# Mutating a minibinder against a bacterial MarR family regulator

The site on this bacterial MarR family transcriptional regulator mixes aromatic rings with charged side chains, many of them on loops. A binder has to cover the nonpolar surface while supplying partners for the charges and backbone groups around it. The starting point was a helical minibinder of 82 residues.

Target sequence: MPAKHTAPAIEIQRAYDSKPGGTAYRVLVDRFWPRGLRKADLQPDAWARDLAPTSALIKWFGHQPDRWAEFRERYMDELSAPESKDALAGLLAAAEGRDVILLYGARDDEHNQAVVLREVLQGIKGQGAGKAARAKK

Starting binder: GLSLLERYDALDPAGRRRFRRRFRRIVRAAQEAIRDEPLPDDLAYYEALVDRAKDALGVPDSIDERAEAVSRLMYDDDEDDQ

Modelled complex:
Amino acid sequence: MPAKHTAPAIEIQRAYDSKPGGTAYRVLVDRFWPRGLRKADLQPDAWARDLAPTSALIKWFGHQPDRWAEFRERYMDELSAPESKDALAGLLAAAEGRDVILLYGARDDEHNQAVVLREVLQGIKGQGAGKAARAKK
Amino acid sequence: GLSLLERYDALDPAGRRRFRRRFRRIVRAAQEAIRDEPLPDDLAYYEALVDRAKDALGVPDSIDERAEAVSRLMYDDDEDDQ
Repeated sequence: MPAKHTAPAIEIQRAYDSKPGGTAYRVLVDRFWPRGLRKADLQPDAWARDLAPTSALIKWFGHQPDRWAEFRERYMDELSAPESKDALAGLLAAAEGRDVILLYGARDDEHNQAVVLREVLQGIKGQGAGKAARAKK
Repeated sequence: GLSLLERYDALDPAGRRRFRRRFRRIVRAAQEAIRDEPLPDDLAYYEALVDRAKDALGVPDSIDERAEAVSRLMYDDDEDDQ
């Protein structure tokens, strides 16, 4: 019985509140570097700007919560492209089994791209676990 | 024509380092000019930087392409230090 050979945790943190140090793989997932944040203060392990929403989608969304459901669907569509799937797999591989922290700049901690990206990455891991559970019947 | 990032990416590593130094000097002056403007988000911030620096940059790009280019070139110097 597989006990606690768990996949690494995937968390999100606002970049302005995040501190370097520790053992997690910290990835900035904004398309634009958060204004006023010094590189020496953030120190991400990677800047995955190609996984961030396109500038057009960011502009259309405009941080309007009423558009969240459609933003989520359109961003998931962007992430379904082959090059994005390769980048998602590359992110998990680069983490080398560490916990992952997705860093974002937005003030809204419920309606931002990191929320969606966490769900997508967790879905990739959970498909293997769900498959094992169904095979038990 | 080639976009700002396309011209940048075509340079060799030494050319990219020289370009970044000059580019950052231009953008830092623009940052000072807009330091106190109430801008709502990062896209608006980088668009305002482009508006202030576009003549010195000399590139007729779309505003969205220039905003992304400014952000990348200000913070992307680790690529060439390998």

All structures and outcomes here were computed, with each mutation's effect inferred from a modelled interface and never measured.

In the starting model, binder L43, Y46 and A67 gathered around target F32, while binder Y45 lay against target R35 and binder Y75 against target W33. Each step mutated the best design so far, called the reference, and was compared with it.

## Step 1. R72→P

R72→P was predicted to destabilize the complex severely. Binder R72, in helix 4, had no consistent contact with the target, yet the proline variant could not be placed reliably. Proline lacks the amide hydrogen that a helix needs, so it probably distorted this part of the binder.

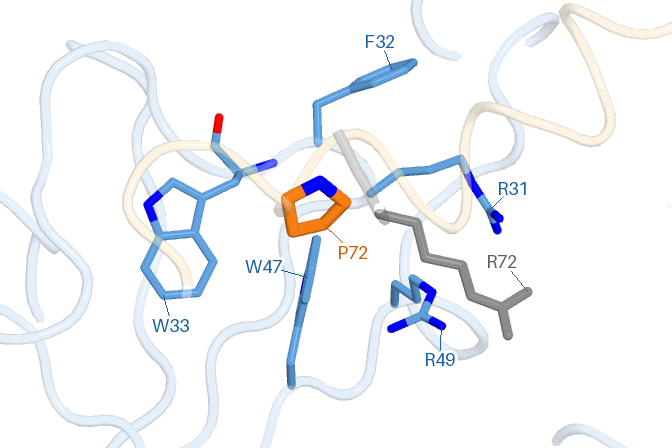
R72→P laid onto the earlier pose near target F32, W33, W47 and R49, with the old side chain gray, the new one orange and target residues blue. In every panel, a dashed line is a polar contact in that particular model; the text follows the consensus of the predictions, so the two can differ.

## Step 2. Y75→H

Y75→H was predicted to be tolerated, with essentially no change, and the reference stayed. Histidine kept the tyrosine's contact from helix 4 to target W33 and added a backbone hydrogen bond to target K39. Binder E68 also reached target F32 and S55. A smaller polar ring apparently sufficed.

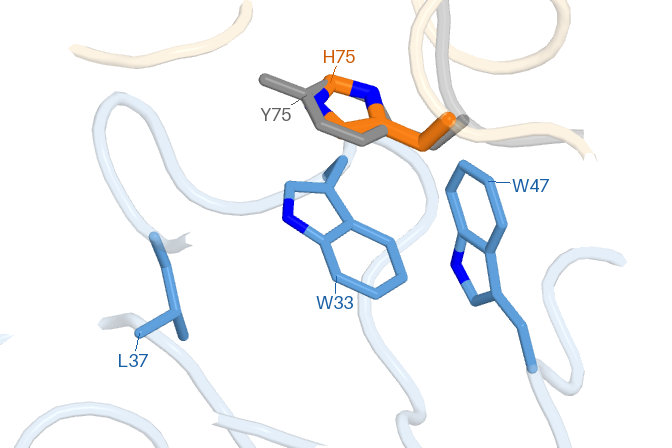
Y75→H with target W33, L37 and W47.

## Step 3. Y45→Q

Y45→Q underperformed badly in silico. The tyrosine, in helix 3, had rested against target R35, and with glutamine no dependable complex emerged. An aromatic face suits arginine's flat, charged guanidinium group, and a flexible amide was probably a poor substitute.

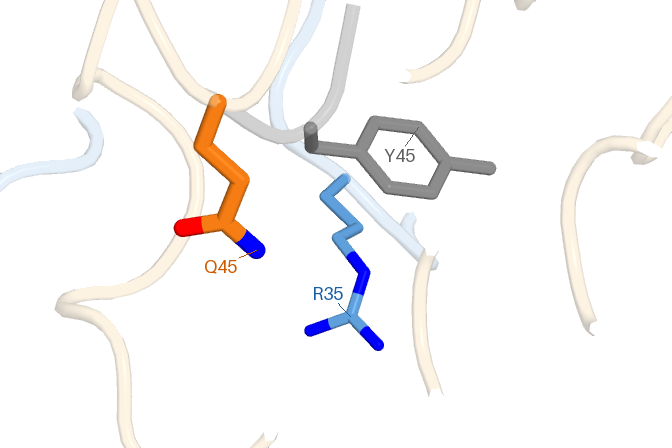
Y45→Q beside target R35.

## Step 4. Y46→L

The Y46→L variant was predicted to bind far worse, and its placement was uncertain. From helix 3, Y46 had pressed against target F32 and hydrogen-bonded to the backbone of target W33. Leucine is hydrophobic but has neither ring nor hydroxyl, so either loss could have mattered.

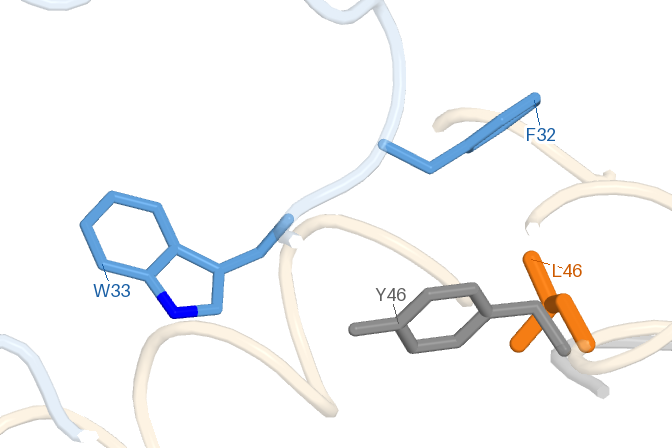
Y46→L with target F32 and W33.

## Step 5. I26→A + A67→P

I26→A + A67→P was predicted to improve binding and became the reference. Position 26, in helix 2, stayed clear of the target, while P67 contacted target F32 as alanine had. Binder E68 joined it there, and the backbones of binder R35 and E37 gained hydrogen bonds to target R35. Proline is often accommodated near the start of a helix and may have steadied helix 4, but neither mutation was tried alone.

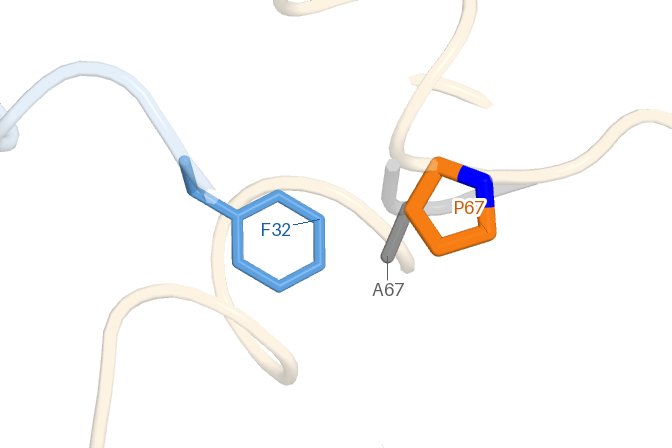
A67→P beside target F32.

## Step 6. S71→F + D76→N

S71→F + D76→N was predicted to be highly damaging, leaving no credible binding mode. In helix 4, S71 had sat against target F32 and hydrogen-bonded to the target W33 backbone, while D76 had touched target W47 and formed a salt bridge with target R49. Phenylalanine may have crowded the site, and asparagine removed the charge. Their effects could not be separated.

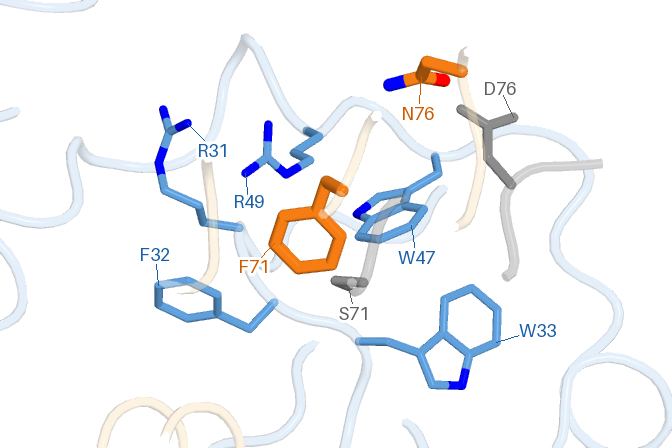
S71→F + D76→N among target F32, W33, W47 and R49.

## Step 7. D36→R + S71→L

D36→R + S71→L was predicted to impair binding sharply, and the model found no convincing arrangement. Binder loop residue D36 had only grazed target R35, though arginine there could introduce repulsion. Leucine at 71 added bulk beside target F32 and removed the hydroxyl. Either mutation could have been responsible.

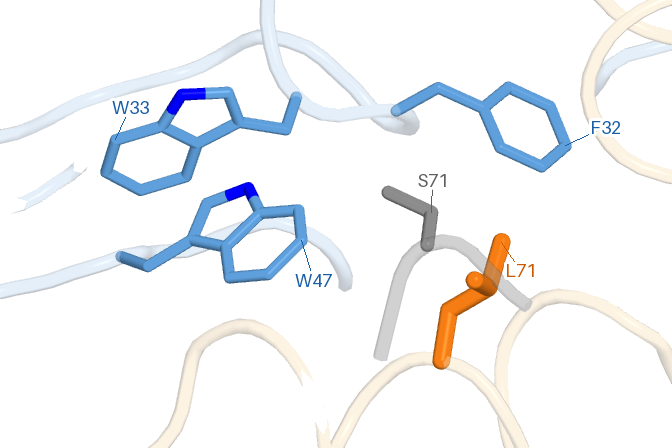
S71→L with target F32, W33 and W47.

## Step 8. L43→P + R72→H

The pair L43→P + R72→H fell far below the reference in silico, with no reliable placement. L43 had contacted target F32 and K59 from helix 3, and in this reference R72 lay against the like-charged target R49. Histidine should ease that repulsion, which made a helix disturbed by proline the likelier, though unproven, cause.

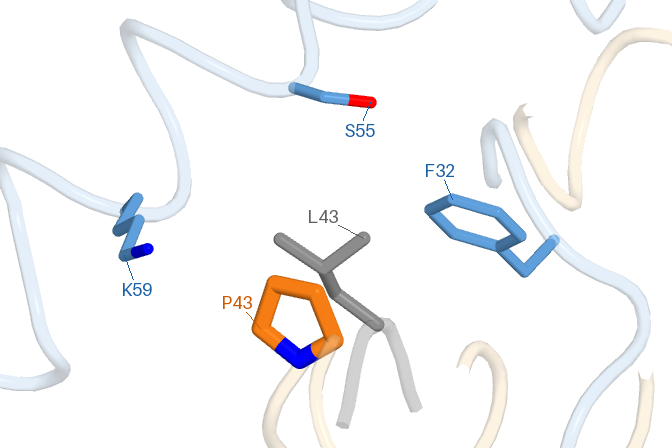
L43→P laid onto the earlier pose near target F32, S55 and K59.

## Step 9. S71→D

On its own, S71→D was predicted to destabilize the complex greatly, and the binder no longer docked convincingly. Aspartate would put a charge against target F32 and, unlike serine, could not normally donate a hydrogen bond to the target W33 backbone. Together with the phenylalanine and leucine variants, this suggested a tight site suited to a small, neutral donor.

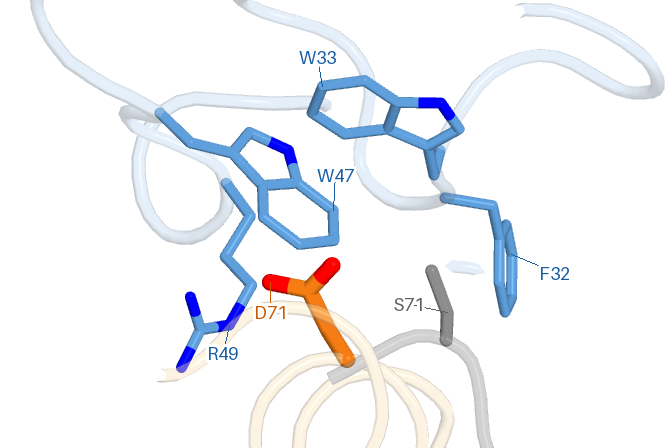
S71→D laid onto the earlier pose near target F32, W33, W47 and R49.

## Step 10. Y46→F + D80→S

Y46→F + D80→S was predicted to bind worse. F46 still met target F32 but lost both the contact with target W33 and the hydrogen bond to its backbone. Binder D76 also left target W47. Loop position 80 had no lasting contact in either form, so the missing hydroxyl was the more plausible cause, in keeping with the leucine result.

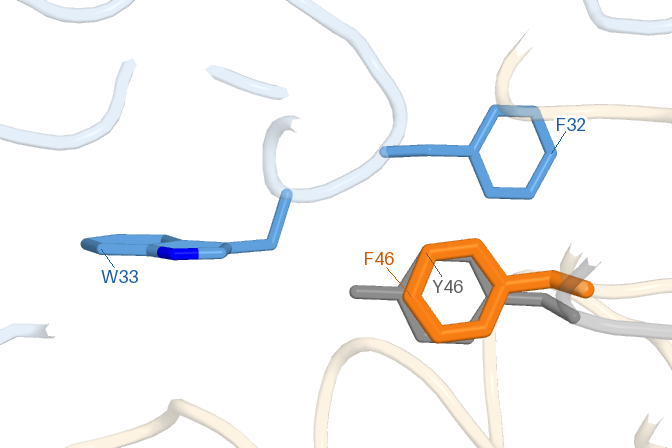
Y46→F with target F32 and W33.

## Step 11. R72→E

R72→E outperformed the reference in silico and replaced it. Arginine had held a positive charge next to target R49, whereas glutamate kept the contact and formed a salt bridge. Because this was a single mutation, turning repulsion into attraction was a well-supported explanation.

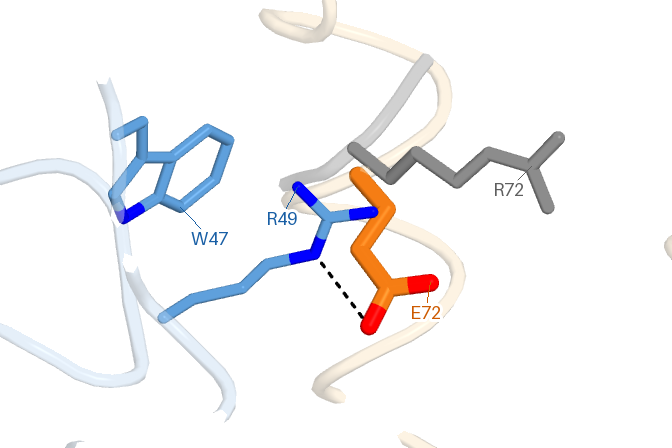
R72→E with target W47 and R49.

## Step 12. D42→P + L43→M

D42→P + L43→M was predicted to impair binding heavily and gave no trustworthy complex. Binder D42, in helix 3, had hydrogen-bonded to the target R35 backbone despite lying near the like-charged target D30. Proline removed that side chain's bonding ability, while methionine changed the shape presented to target F32 and K59. Neither effect was isolated.

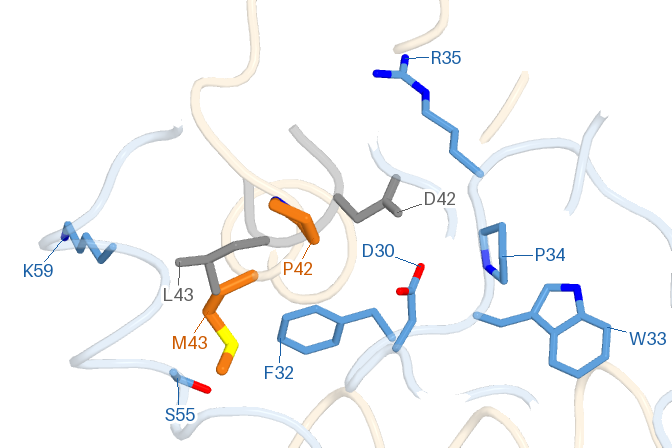
D42→P + L43→M among target D30, F32, R35 and K59.

## Step 13. D42→E + E72→I

D42→E + E72→I underperformed in silico. The longer E42 kept the bond to the target R35 backbone, added one to target Y16, and leaned on target P34 and R35. I72 still touched target R49 but could not form the salt bridge, and binder I34 and E37 lost their backbone bonds to target R35. These losses may have outweighed the gains.

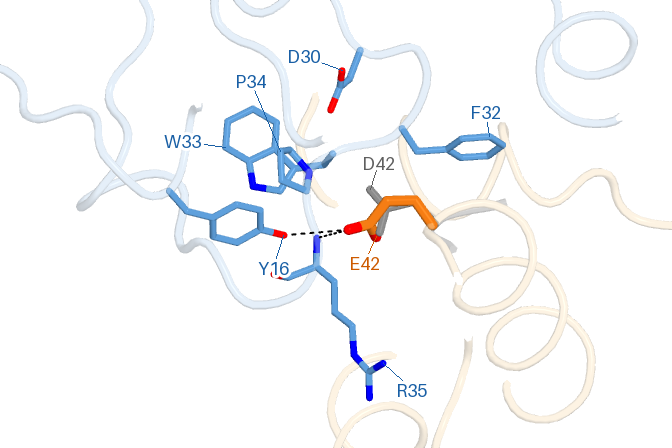
D42→E with target Y16, D30, P34 and R35.

## Step 14. S71→G + D76→N

The S71→G + D76→N variant was predicted to bind much worse. G71 lost serine's hold on target F32 and W33 and only brushed target W47 and R49. N76 gave up the salt bridge to target R49 for a glancing contact with target K39. The backbone bonds from binder I34, R35 and E37 to target R35 also vanished. Small size alone seemed insufficient at 71, although D76→N may have contributed.

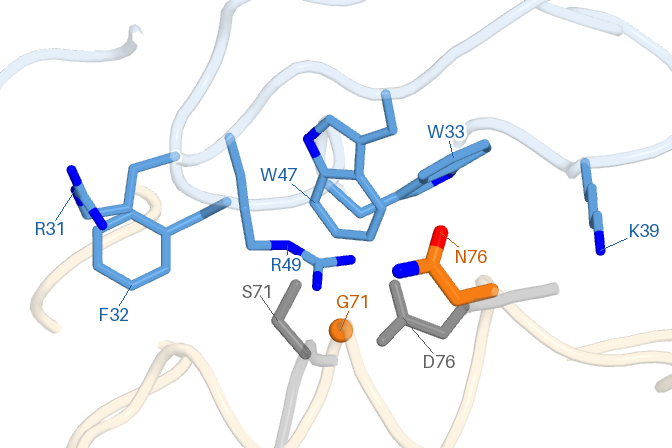
S71→G + D76→N among target F32, W33, K39, W47 and R49.

## Step 15. L2→R + E65→V

L2→R + E65→V was predicted to be advantageous and was carried forward as the reference. Both positions lay in binder loops and made no persistent contact with the target before or after. The contacts did not explain the gain.

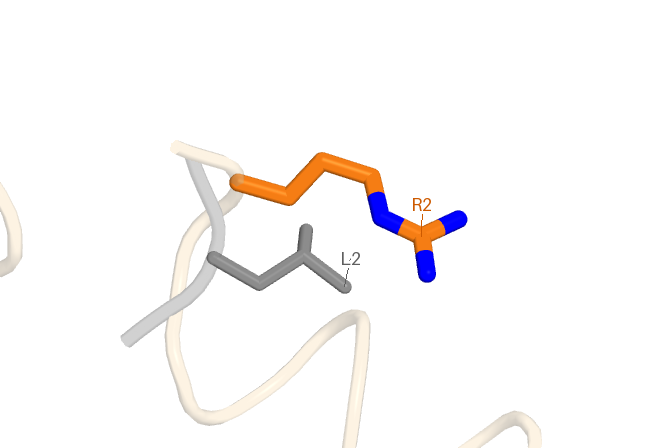
L2→R, with the old binder laid onto the new pose and no target residue close enough to draw.

## Step 16. Y75→F

Y75→F was predicted to impair binding, so the reference stood. Phenylalanine kept tyrosine's contacts with target W33, K39 and W47, including the backbone bond to K39. Binder D41 gained a hydrogen bond to target H63 and binder L43 reached target I58, but binder D76 lost its salt bridge with target R49. Since histidine had been tolerated in an earlier background, a polar group on this ring may help indirectly.

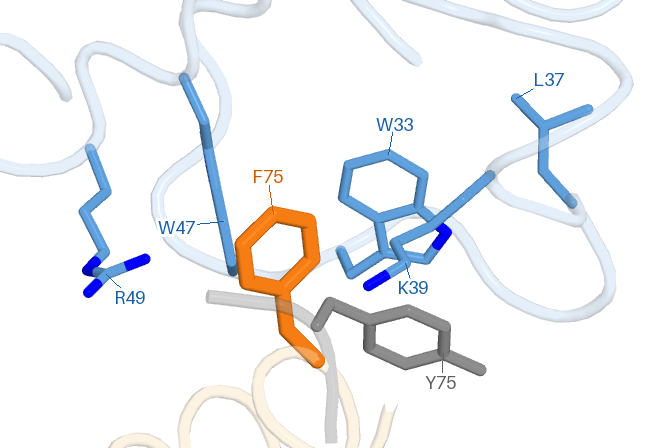
Y75→F with target W33, K39, W47 and R49.

## The final design

The best design came from step 15 and carried L2→R + I26→A + E65→V + A67→P + R72→E. It was predicted to bind far better than the start, with a confidently modelled interface.

Final binder: GRSLLERYDALDPAGRRRFRRRFRRAVRAAQEAIRDEPLPDDLAYYEALVDRAKDALGVPDSIDVRPEAVSELMYDDDEDDQ

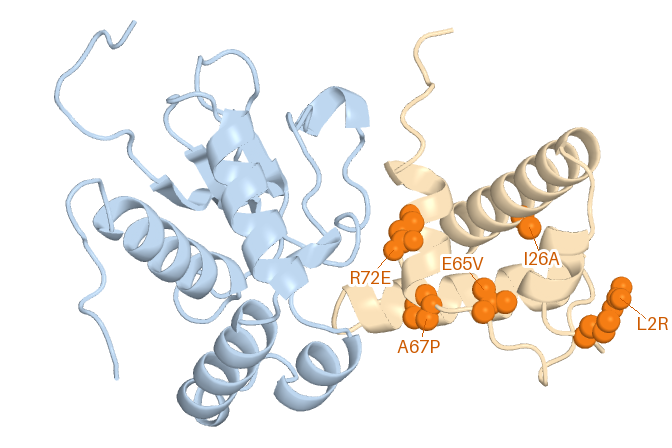
The final complex, with the target pale blue, the binder pale orange and side chains that differ from the start as orange spheres.

## What the target wants

The predictions favored a close fit around target F32 and W33. Binder L43, Y46, P67, E68 and S71 surrounded F32, and Y46 and S71 also hydrogen-bonded to the W33 backbone. That called for tyrosine at binder position 46 and a small hydroxyl side chain at 71. Position 75 suited a ring with a polar group, tyrosine or histidine, against target W33.

At the target's arginines, the models favored an aromatic residue at binder position 45 against R35, supported by backbone bonds from binder 34, 35 and 37. Target R49 was best met by acidic residues at binder 72 and 76, with the cleaner evidence for 72.

The predictions argued against proline or a like charge at 72, against bulk, charge or glycine at 71, and against stripping the hydroxyl from Y46 or Y75. Binder D42 and L43 were best left alone, although they were only ever mutated in pairs.